# A nanobody against a polymerase beta nucleotidyltransferase domain

A phenylalanine on one of the target's helices offers its aromatic ring to several side chains of the starting nanobody. The target is a bacterial polymerase beta nucleotidyltransferase domain-containing protein, possibly just one domain of it. All structures and binding effects here are computed judgements of a modelled interface, not measurements.

Target sequence: MKGSQAKILEKSRPQTSVLDYSREELVALLREKLAAHPDVVQAFLHGSVAGGRAGAWSDLDLIIVARTAEPFIERARAFFNILEIGIPADILVYTPDEFAAMRALTTGFWKGFRENHIQLV

Starting nanobody: QVQLVETGGGLVQAGGSLRLSCAASGNTGGIMLMGWYRQAPGKQRELVAAIFDAGVPNYADSVQGRFTISRDNAKNAVYLQMNSLTPEDTAVYFCNAAKFNERRPGAPDVYWGQGTQVTVSS

Modelled complex:
């Protein structure tokens, strides 16, 4: 009985989690990683972490605005140094012209971004 | 799932023009980017042009000024006008789409057409 109750109540969590840091600590870590990229014009943390609704398994949701000639679907790879923090990251990279146009879209994603983000750069 | 069907390929003389078309069907909501890649024999697939649903295009340097990409969001279609063609443009041209993934926005779902042959003779 006791073992079944303990098994039911036990929950796993990742070895490194957003919950291991204050928001200020996460922002500082992210800014440090982004400083390696002089091509970055703006960068934002958004999603559940920026909104204060993060759980143990939450990703770092990032939008990076950078000057780049890379195809859109290949751009995130250049920023994989961010993963050294030990927390999974979801990285979208736009050029400045792309970001200006995309942020005006009325889809749920862009509405959520406009309502809740933290500027990192 | 999203299906992409290309049309408009063929044989053309150097200096000529072709217009490629691609239509997306199926679960097309959330397609944020459509475009064209090409692959010549013995070479890797490379980006030619892409255009966001917001209308911002990107071009490879090798086609800038000669090719024009356009998009009809209502039809979920993308078009490539190819002018001043040279033999180096000979390749299979693949339509491509990236669909927004709400669970992982930074890892969009990517779809490919089966390709259409473009052959530019000298």
């Amino acid at each position: 009985m006791k073992g079944s109750q303990a098994k039911i109540l036990e929950k796993s969590r990742p070895q490194t989690s957003v919950l291991d840091y204050s928001r200020e600590e996460l922002v500082a870590l992210l800014r440090e990683k982004l400083a390696a990229h002089p091509d970055v014009v703006q960068a934002f943390l958004h999603g559940s972490v920026a909104g204060g609704r993060a759980g143990a398994w939450s990703d770092l949701d990032l939008i990076i605005v950078a000057r780049t000639a890379e195809p859109f679907i290949e751009r995130a790879r250049a920023f994989f140094n961010i993963l050294e923090i030990g927390i999974p990251a979801d990285i979208l990279v736009y050029t400045p012209d792309e970001f200006a146009a995309m942020r005006a879209l009325t889809t749920g994603f862009w509405k959520g971004f406009r309502e809740n983000h933290i500027q990192l750069v | 799932q999203v299906q992409l069907v290309e049309t408009g390929g063929g044989l053309v003389q150097a200096g000529g023009s072709l217009r490629l078309s691609c239509a997306a069907s199926g679960n097309t909501g959330g397609i944020m980017l459509m475009g064209w890649y090409r692959q010549a024999p013995g070479k890797q697939r490379e980006l030619v042009a892409a255009i966001f649903d917001a209308g911002v295009p990107n071009y490879a340097d090798s086609v800038q000024g000669r090719f024009t990409i356009s998009r009809d969001n209502a039809k979920n279609a993308v078009y490539l006008q190819m002018n001043s063609l040279t033999p180096e443009d000979t390749a299979v041209y693949f339509c491509n789409a990236a669909k927004f993934n709400e669970r992982r926005p930074g890892a969009p779902d990517v779809y490919w057409g089966q390709g259409t042959q473009v052959t530019v003779s000298s």

Numbering runs sequentially along each chain, without an antibody scheme. That phenylalanine is target Phe72, contacted by binder Met32, Leu33 and Phe52. Every replacement is made in the binder, and each round is compared with the baseline, the best design so far.

## Round 1: Phe52Tyr + Phe100Pro

Q: Quick sanity check on Phe52Tyr + Phe100Pro: predicted gain, loss, or wash?

A: A large loss. In the baseline, binder Phe52 in CDR2 nestles among target Phe72, Tyr94, Glu98 and Met102, while binder Phe100 in CDR3 rests on target Phe109. The variant has no reliable pose. Tyrosine adds a hydroxyl to a mostly greasy site and proline removes an aromatic ring, so either could be responsible.

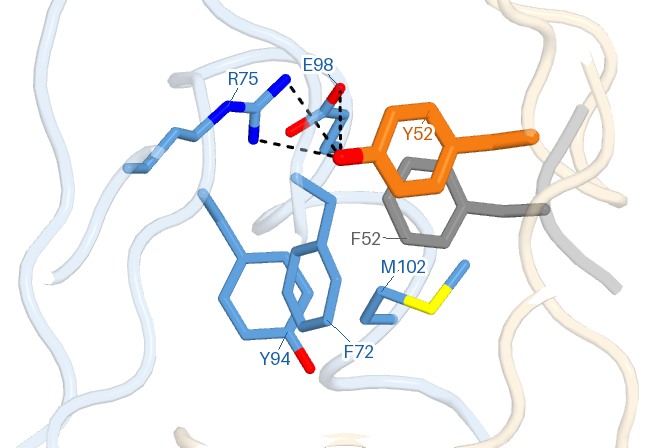
Phe52Tyr near target Phe72, Arg75, Tyr94, Glu98 and Met102, with the old side chain gray, the new one orange and target residues blue. In every panel, a dashed line is a polar contact in that particular model; the description keeps to bonds found in a majority of the models.

## Round 2: Pro108Phe

Q: How would you characterise the predicted binding outcome of Pro108Phe?

A: Severely impaired binding. Binder Pro108 in CDR3 has no consistent target contact, and the variant cannot be placed with confidence. The contacts do not explain this, though proline may help shape the loop.

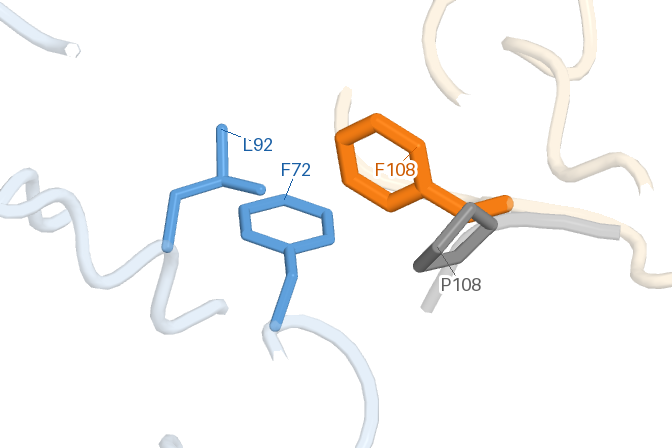
Pro108Phe laid onto the baseline pose, near target Phe72 and Leu92.

## Round 3: Phe52Tyr + Phe100Leu

Q: Hypothetically, would Phe52Tyr + Phe100Leu make the modelled binding worse or better?

A: Much worse. Leucine could offer target Phe109 a hydrophobic partner, yet no dependable pose emerges. Tyr52 is shared with round 1, which makes it a suspect, but both variants also lose binder Phe100.

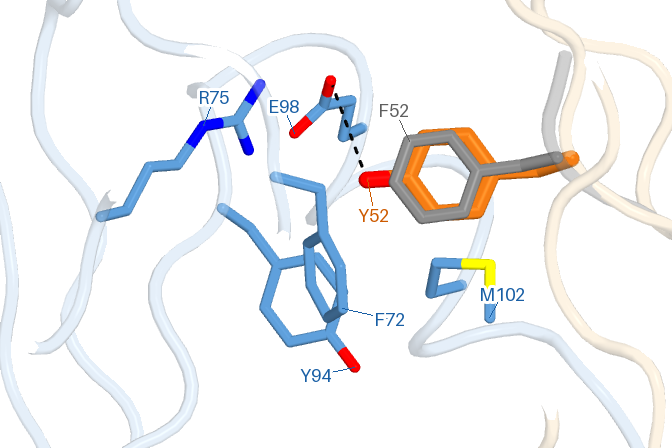
Phe52Tyr among target Phe72, Arg75, Tyr94, Glu98 and Met102.

## Round 4: Pro105Lys

Q: A quick check on Pro105Lys: is the prediction a gain, a loss, or a wash?

A: Roughly a wash. Binder Pro105 in CDR3 leans on target Phe109, whereas lysine only grazes target Ala89. Binder Met32, Tyr37 and Ala98 pick up target Leu92, Ile73 and Phe72 respectively, perhaps compensating. The starting design remains the baseline.

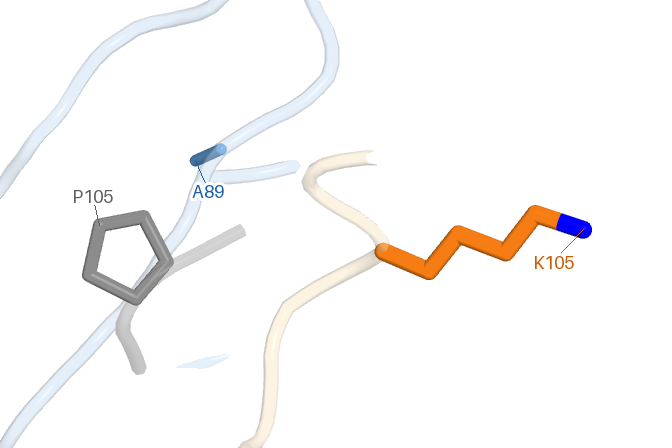
Pro105Lys near target Ala89, with the old binder laid onto the new pose.

## Round 5: Phe52Met + Gly106Asn

Q: What binding outcome is expected from Phe52Met + Gly106Asn?

A: Badly impaired binding. Flexible methionine replaces the ring against target Phe72 and Tyr94. Asparagine replaces a CDR3 glycine whose backbone hydrogen-bonds to target Asp90. With no trustworthy pose, the two effects cannot be separated.

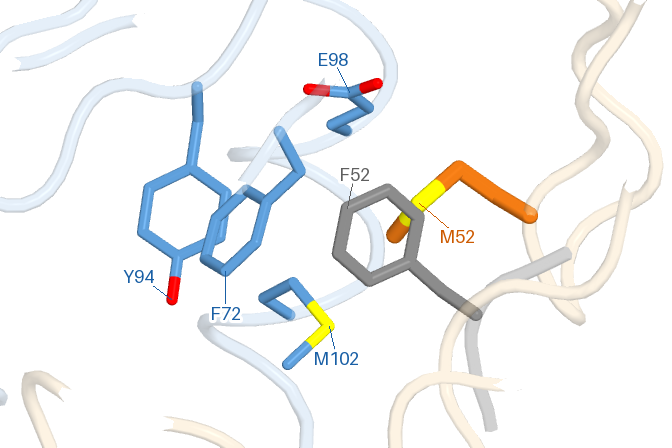
Phe52Met among target Phe72, Tyr94, Glu98 and Met102.

## Round 6: Phe100Trp + Arg104Ile

Q: Would Phe100Trp + Arg104Ile be predicted to bind worse or better?

A: Far worse. Tryptophan enlarges the ring facing target Phe109, and isoleucine removes a CDR3 positive charge that brushes target Asp90. Crowding or lost charge attraction could explain why the pose becomes uncertain.

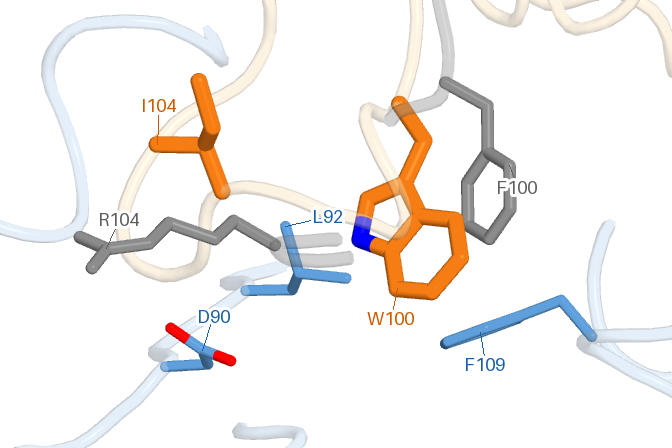
Phe100Trp + Arg104Ile near target Asp90, Leu92 and Phe109.

## Round 7: Asp53Glu

Q: Sanity check on Asp53Glu: computed gain, loss, or wash?

A: A gain. Binder Asp53 in CDR2 only skims target Met102 and Leu105. Glutamate keeps the charge but adds a methylene and settles against Leu105, probably thanks to its longer reach. Elsewhere, binder Arg104 forms a salt bridge with target Asp90, binder Pro108 meets target Leu92, and binder Trp112 meets target Ile73. Glu53 joins the baseline.

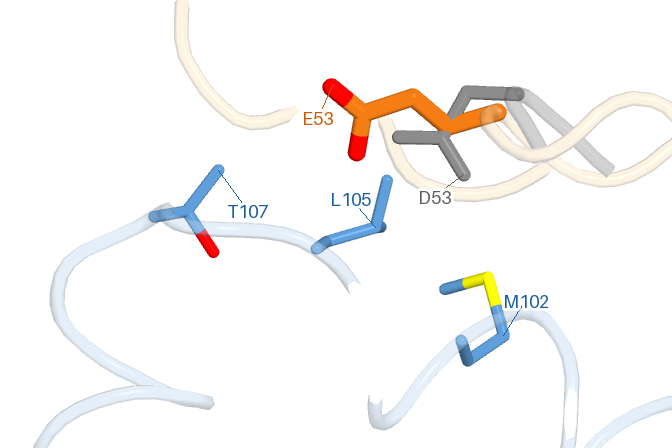
Asp53Glu beside target Met102, Leu105 and Thr107.

## Round 8: Ala54Pro + Asn58His

Q: How does predicted binding respond to Ala54Pro + Asn58His?

A: It is heavily impaired. In CDR2, binder Ala54 fits against target Ala101, Met102 and Leu105, and binder Asn58 hydrogen-bonds to target Glu98. The variant yields no convincing pose. Proline may distort the turn, or histidine may not reproduce the hydrogen bond.

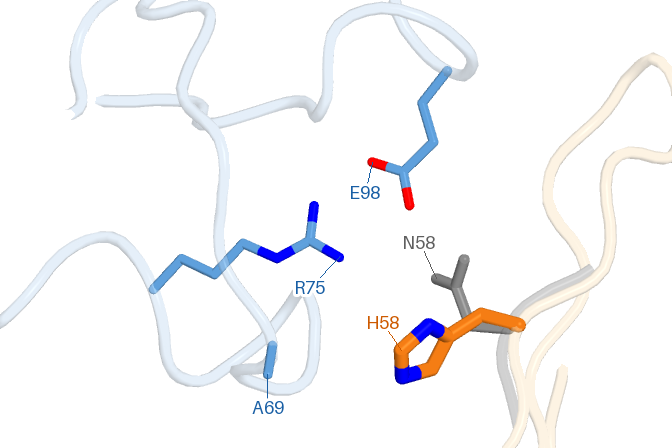
Asn58His laid onto the baseline pose, near target Ala69, Arg75 and Glu98.

## Round 9: Phe52Thr

Q: Hypothetically, would Phe52Thr leave modelled binding worse or better?

A: Much worse, with no reliable pose. This round isolates position 52. Small, polar threonine probably cannot fill the space between target Phe72, Tyr94, Glu98 and Met102 as the flat hydrophobic ring does.

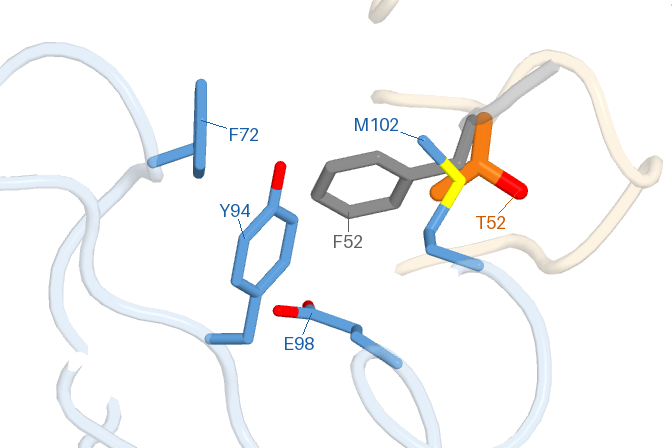
Phe52Thr laid onto the baseline pose, among target Phe72, Tyr94, Glu98 and Met102.

## Round 10: Pro105Lys + Gly106Ser

Q: Quick check on Pro105Lys + Gly106Ser: predicted gain, loss, or wash?

A: A gain. In this baseline, binder Gly106 only brushes target Asp90, Ile91 and Leu92. Serine contacts target Phe80 and Leu83 and makes a backbone-to-backbone hydrogen bond with Ile91, on a target strand. Lys105 gives up proline's contact with target Phe109 and grazes target Ala89 and Asp90. Binder Ala98 and Pro108 reach target Phe72, and binder Met32 reaches target Leu92, although the Arg104 salt bridge disappears.

Lysine alone made little difference in round 4, which hints at serine, but that baseline was different. Both replacements carry forward.

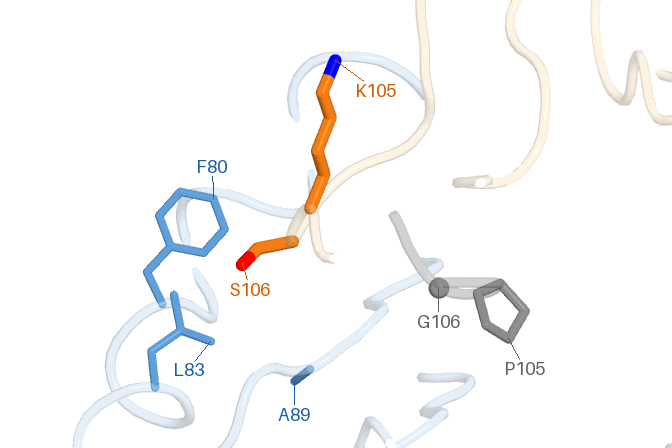
Pro105Lys + Gly106Ser near target Phe80, Leu83 and Ala89, with the old binder laid onto the new pose.

## Round 11: Phe52Thr + Ala54Met

Q: How would you characterise the expected outcome of Phe52Thr + Ala54Met?

A: Severely impaired binding, with no credible pose. Threonine already did this alone in round 9. The result therefore says little about methionine facing target Ala101, Met102 and Leu105, except that it offers no rescue.

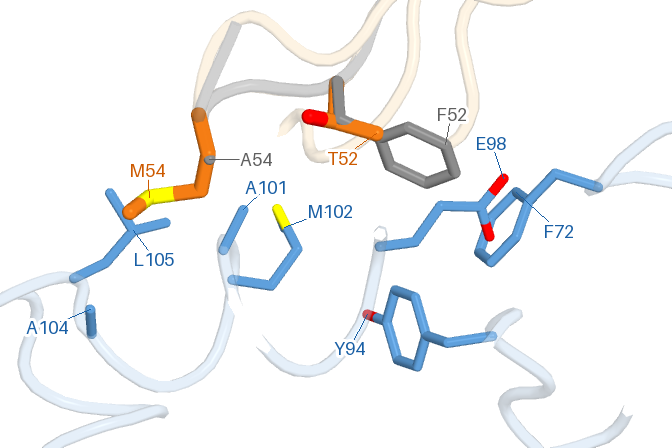
Phe52Thr + Ala54Met laid onto the baseline pose, near target Phe72, Tyr94, Glu98, Ala101, Met102 and Leu105.

## Round 12: Ala107Ser + Pro108Phe

Q: Would Ala107Ser + Pro108Phe make predicted binding worse or better?

A: Better. Binder Ala107 skims target Ala76 and Ile91, whereas serine lies against target Asp90. Phe108 keeps proline's contacts with target Phe72 and Leu92 and adds Ile73, a hydrophobic patch suited to a ring. Binder Phe100 gains target Trp110, and the salt bridge from binder Arg104 to target Asp90 returns. Binder Met32, Ala98 and Ser106 lose target Leu92, Phe72 and Phe80 respectively.

Pro108Phe alone was a large predicted loss in round 2, so its effect seems to depend on Ser107 or on the replacements adopted since. Both replacements enter the baseline.

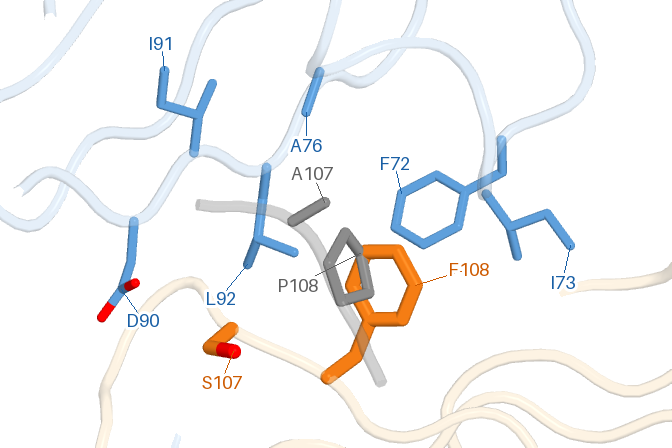
Ala107Ser + Pro108Phe near target Phe72, Ile73, Ala76, Asp90, Ile91 and Leu92.

## Round 13: Ala54Ile

Q: A sanity check on Ala54Ile: modelled gain, loss, or wash?

A: A large loss. Isoleucine touches the same target residues as alanine: Ala101, Met102 and Leu105. However, binder Glu53 loses target Leu105, and binder Phe100 loses target Leu92 and Trp110. The branched side chain may prop the surfaces apart.

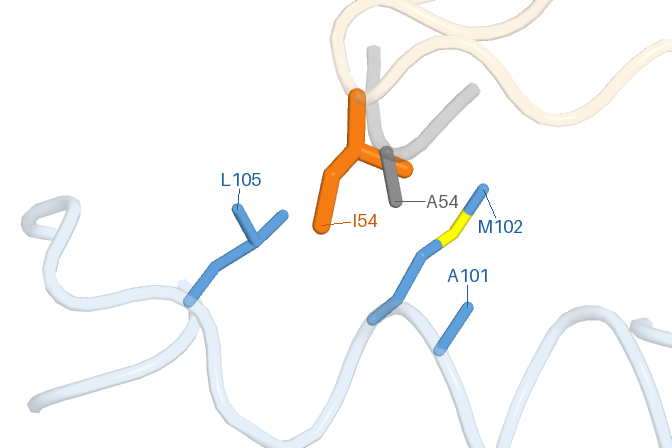
Ala54Ile against target Ala101, Met102 and Leu105.

## Round 14: Phe52Thr + Val56Gln

Q: What is the computed binding outcome of Phe52Thr + Val56Gln?

A: Greatly impaired binding. The nanobody adopts a different pose, with Thr52 on target Phe80, away from the ring's former partners. Binder Val56 in CDR2 lightly touches target Asp97, Glu98 and Ala101, while glutamine finds no lasting contact. Given round 9, losing Phe52 may be explanation enough.

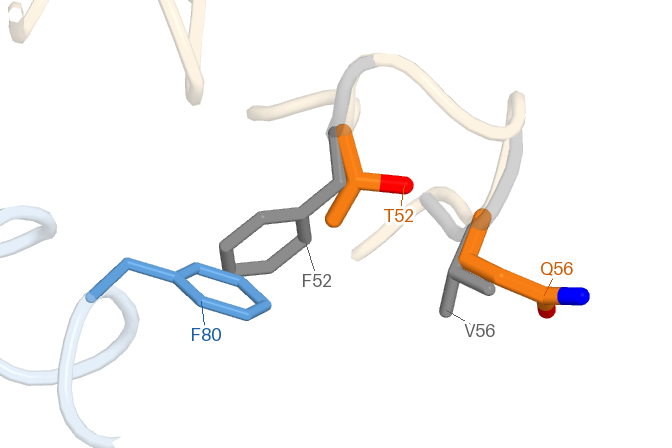
Phe52Thr + Val56Gln with target Phe80, the old binder laid onto the new pose.

## Round 15: Ser106Pro

Q: Hypothetically, would Ser106Pro make predicted binding worse or better?

A: Far worse. In this baseline, binder Ser106 hydrogen-bonds to target His46 and the backbones of Leu62 and Ile91, while nestling against Asp61, Asp90, Ile91 and Leu92. Proline merely grazes Asp90. It has neither a hydroxyl nor a backbone NH, which likely dismantles the network. Binder Arg104 also loses its salt bridges to target Asp59 and Asp90. New contacts from binder Lys105 to target Pro88 and binder Ser107 to target Leu92 do not compensate.

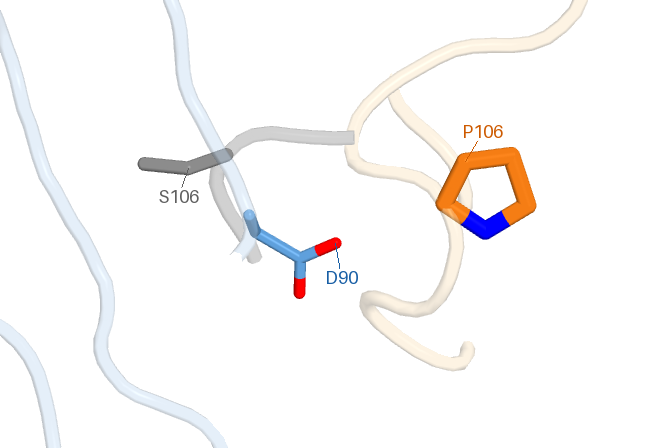
Ser106Pro near target Asp90, with the old binder laid onto the new pose.

## What this target wants

The best design comes from round 12 and carries Asp53Glu + Pro105Lys + Gly106Ser + Ala107Ser + Pro108Phe. It is predicted to bind far better than the start, with a confidently modelled interface.

Final nanobody: QVQLVETGGGLVQAGGSLRLSCAASGNTGGIMLMGWYRQAPGKQRELVAAIFEAGVPNYADSVQGRFTISRDNAKNAVYLQMNSLTPEDTAVYFCNAAKFNERRKSSFDVYWGQGTQVTVSS

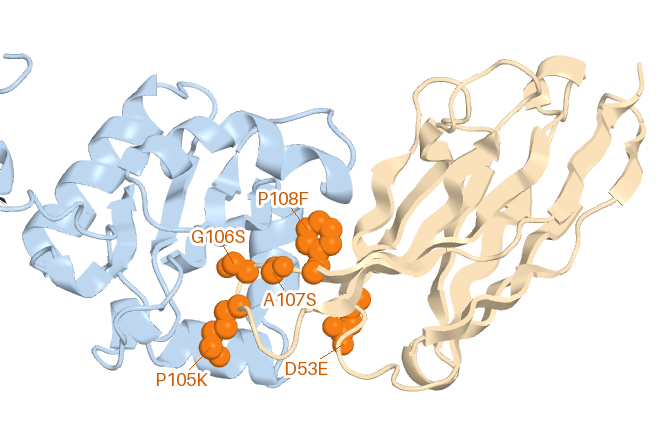
The final complex, with the target pale blue, the binder pale orange and side chains that differ from the start as orange spheres.

The predictions favor hydrophobic cover around target Phe72 and Ile73. Binder Phe52 and Phe108 supply it, helped by Met32, Leu33, Tyr37, Val110 and Trp112, though Phe108 is favored only in the remodelled loop. Binder Phe100 covers target Leu92, Phe109 and Trp110. Along target residues 98 to 105, the favored binder arrangement is glutamate at 53, a small alanine at 54 and hydrogen-bonding asparagine at 58.

Near the target's strands, the predictions favor polar chemistry: binder Arg104 pairs with target Asp59 and Asp90, Lys105 lies by target His46, Gly47 and Asp61, and serines occupy binder positions 106 and 107.

The clearest things to avoid in the binder are threonine at 52, isoleucine's bulk at 54 and proline at 106. Every variant replacing Phe100 also fares far worse in the predictions, but always alongside another replacement, so that position's needs are less certain.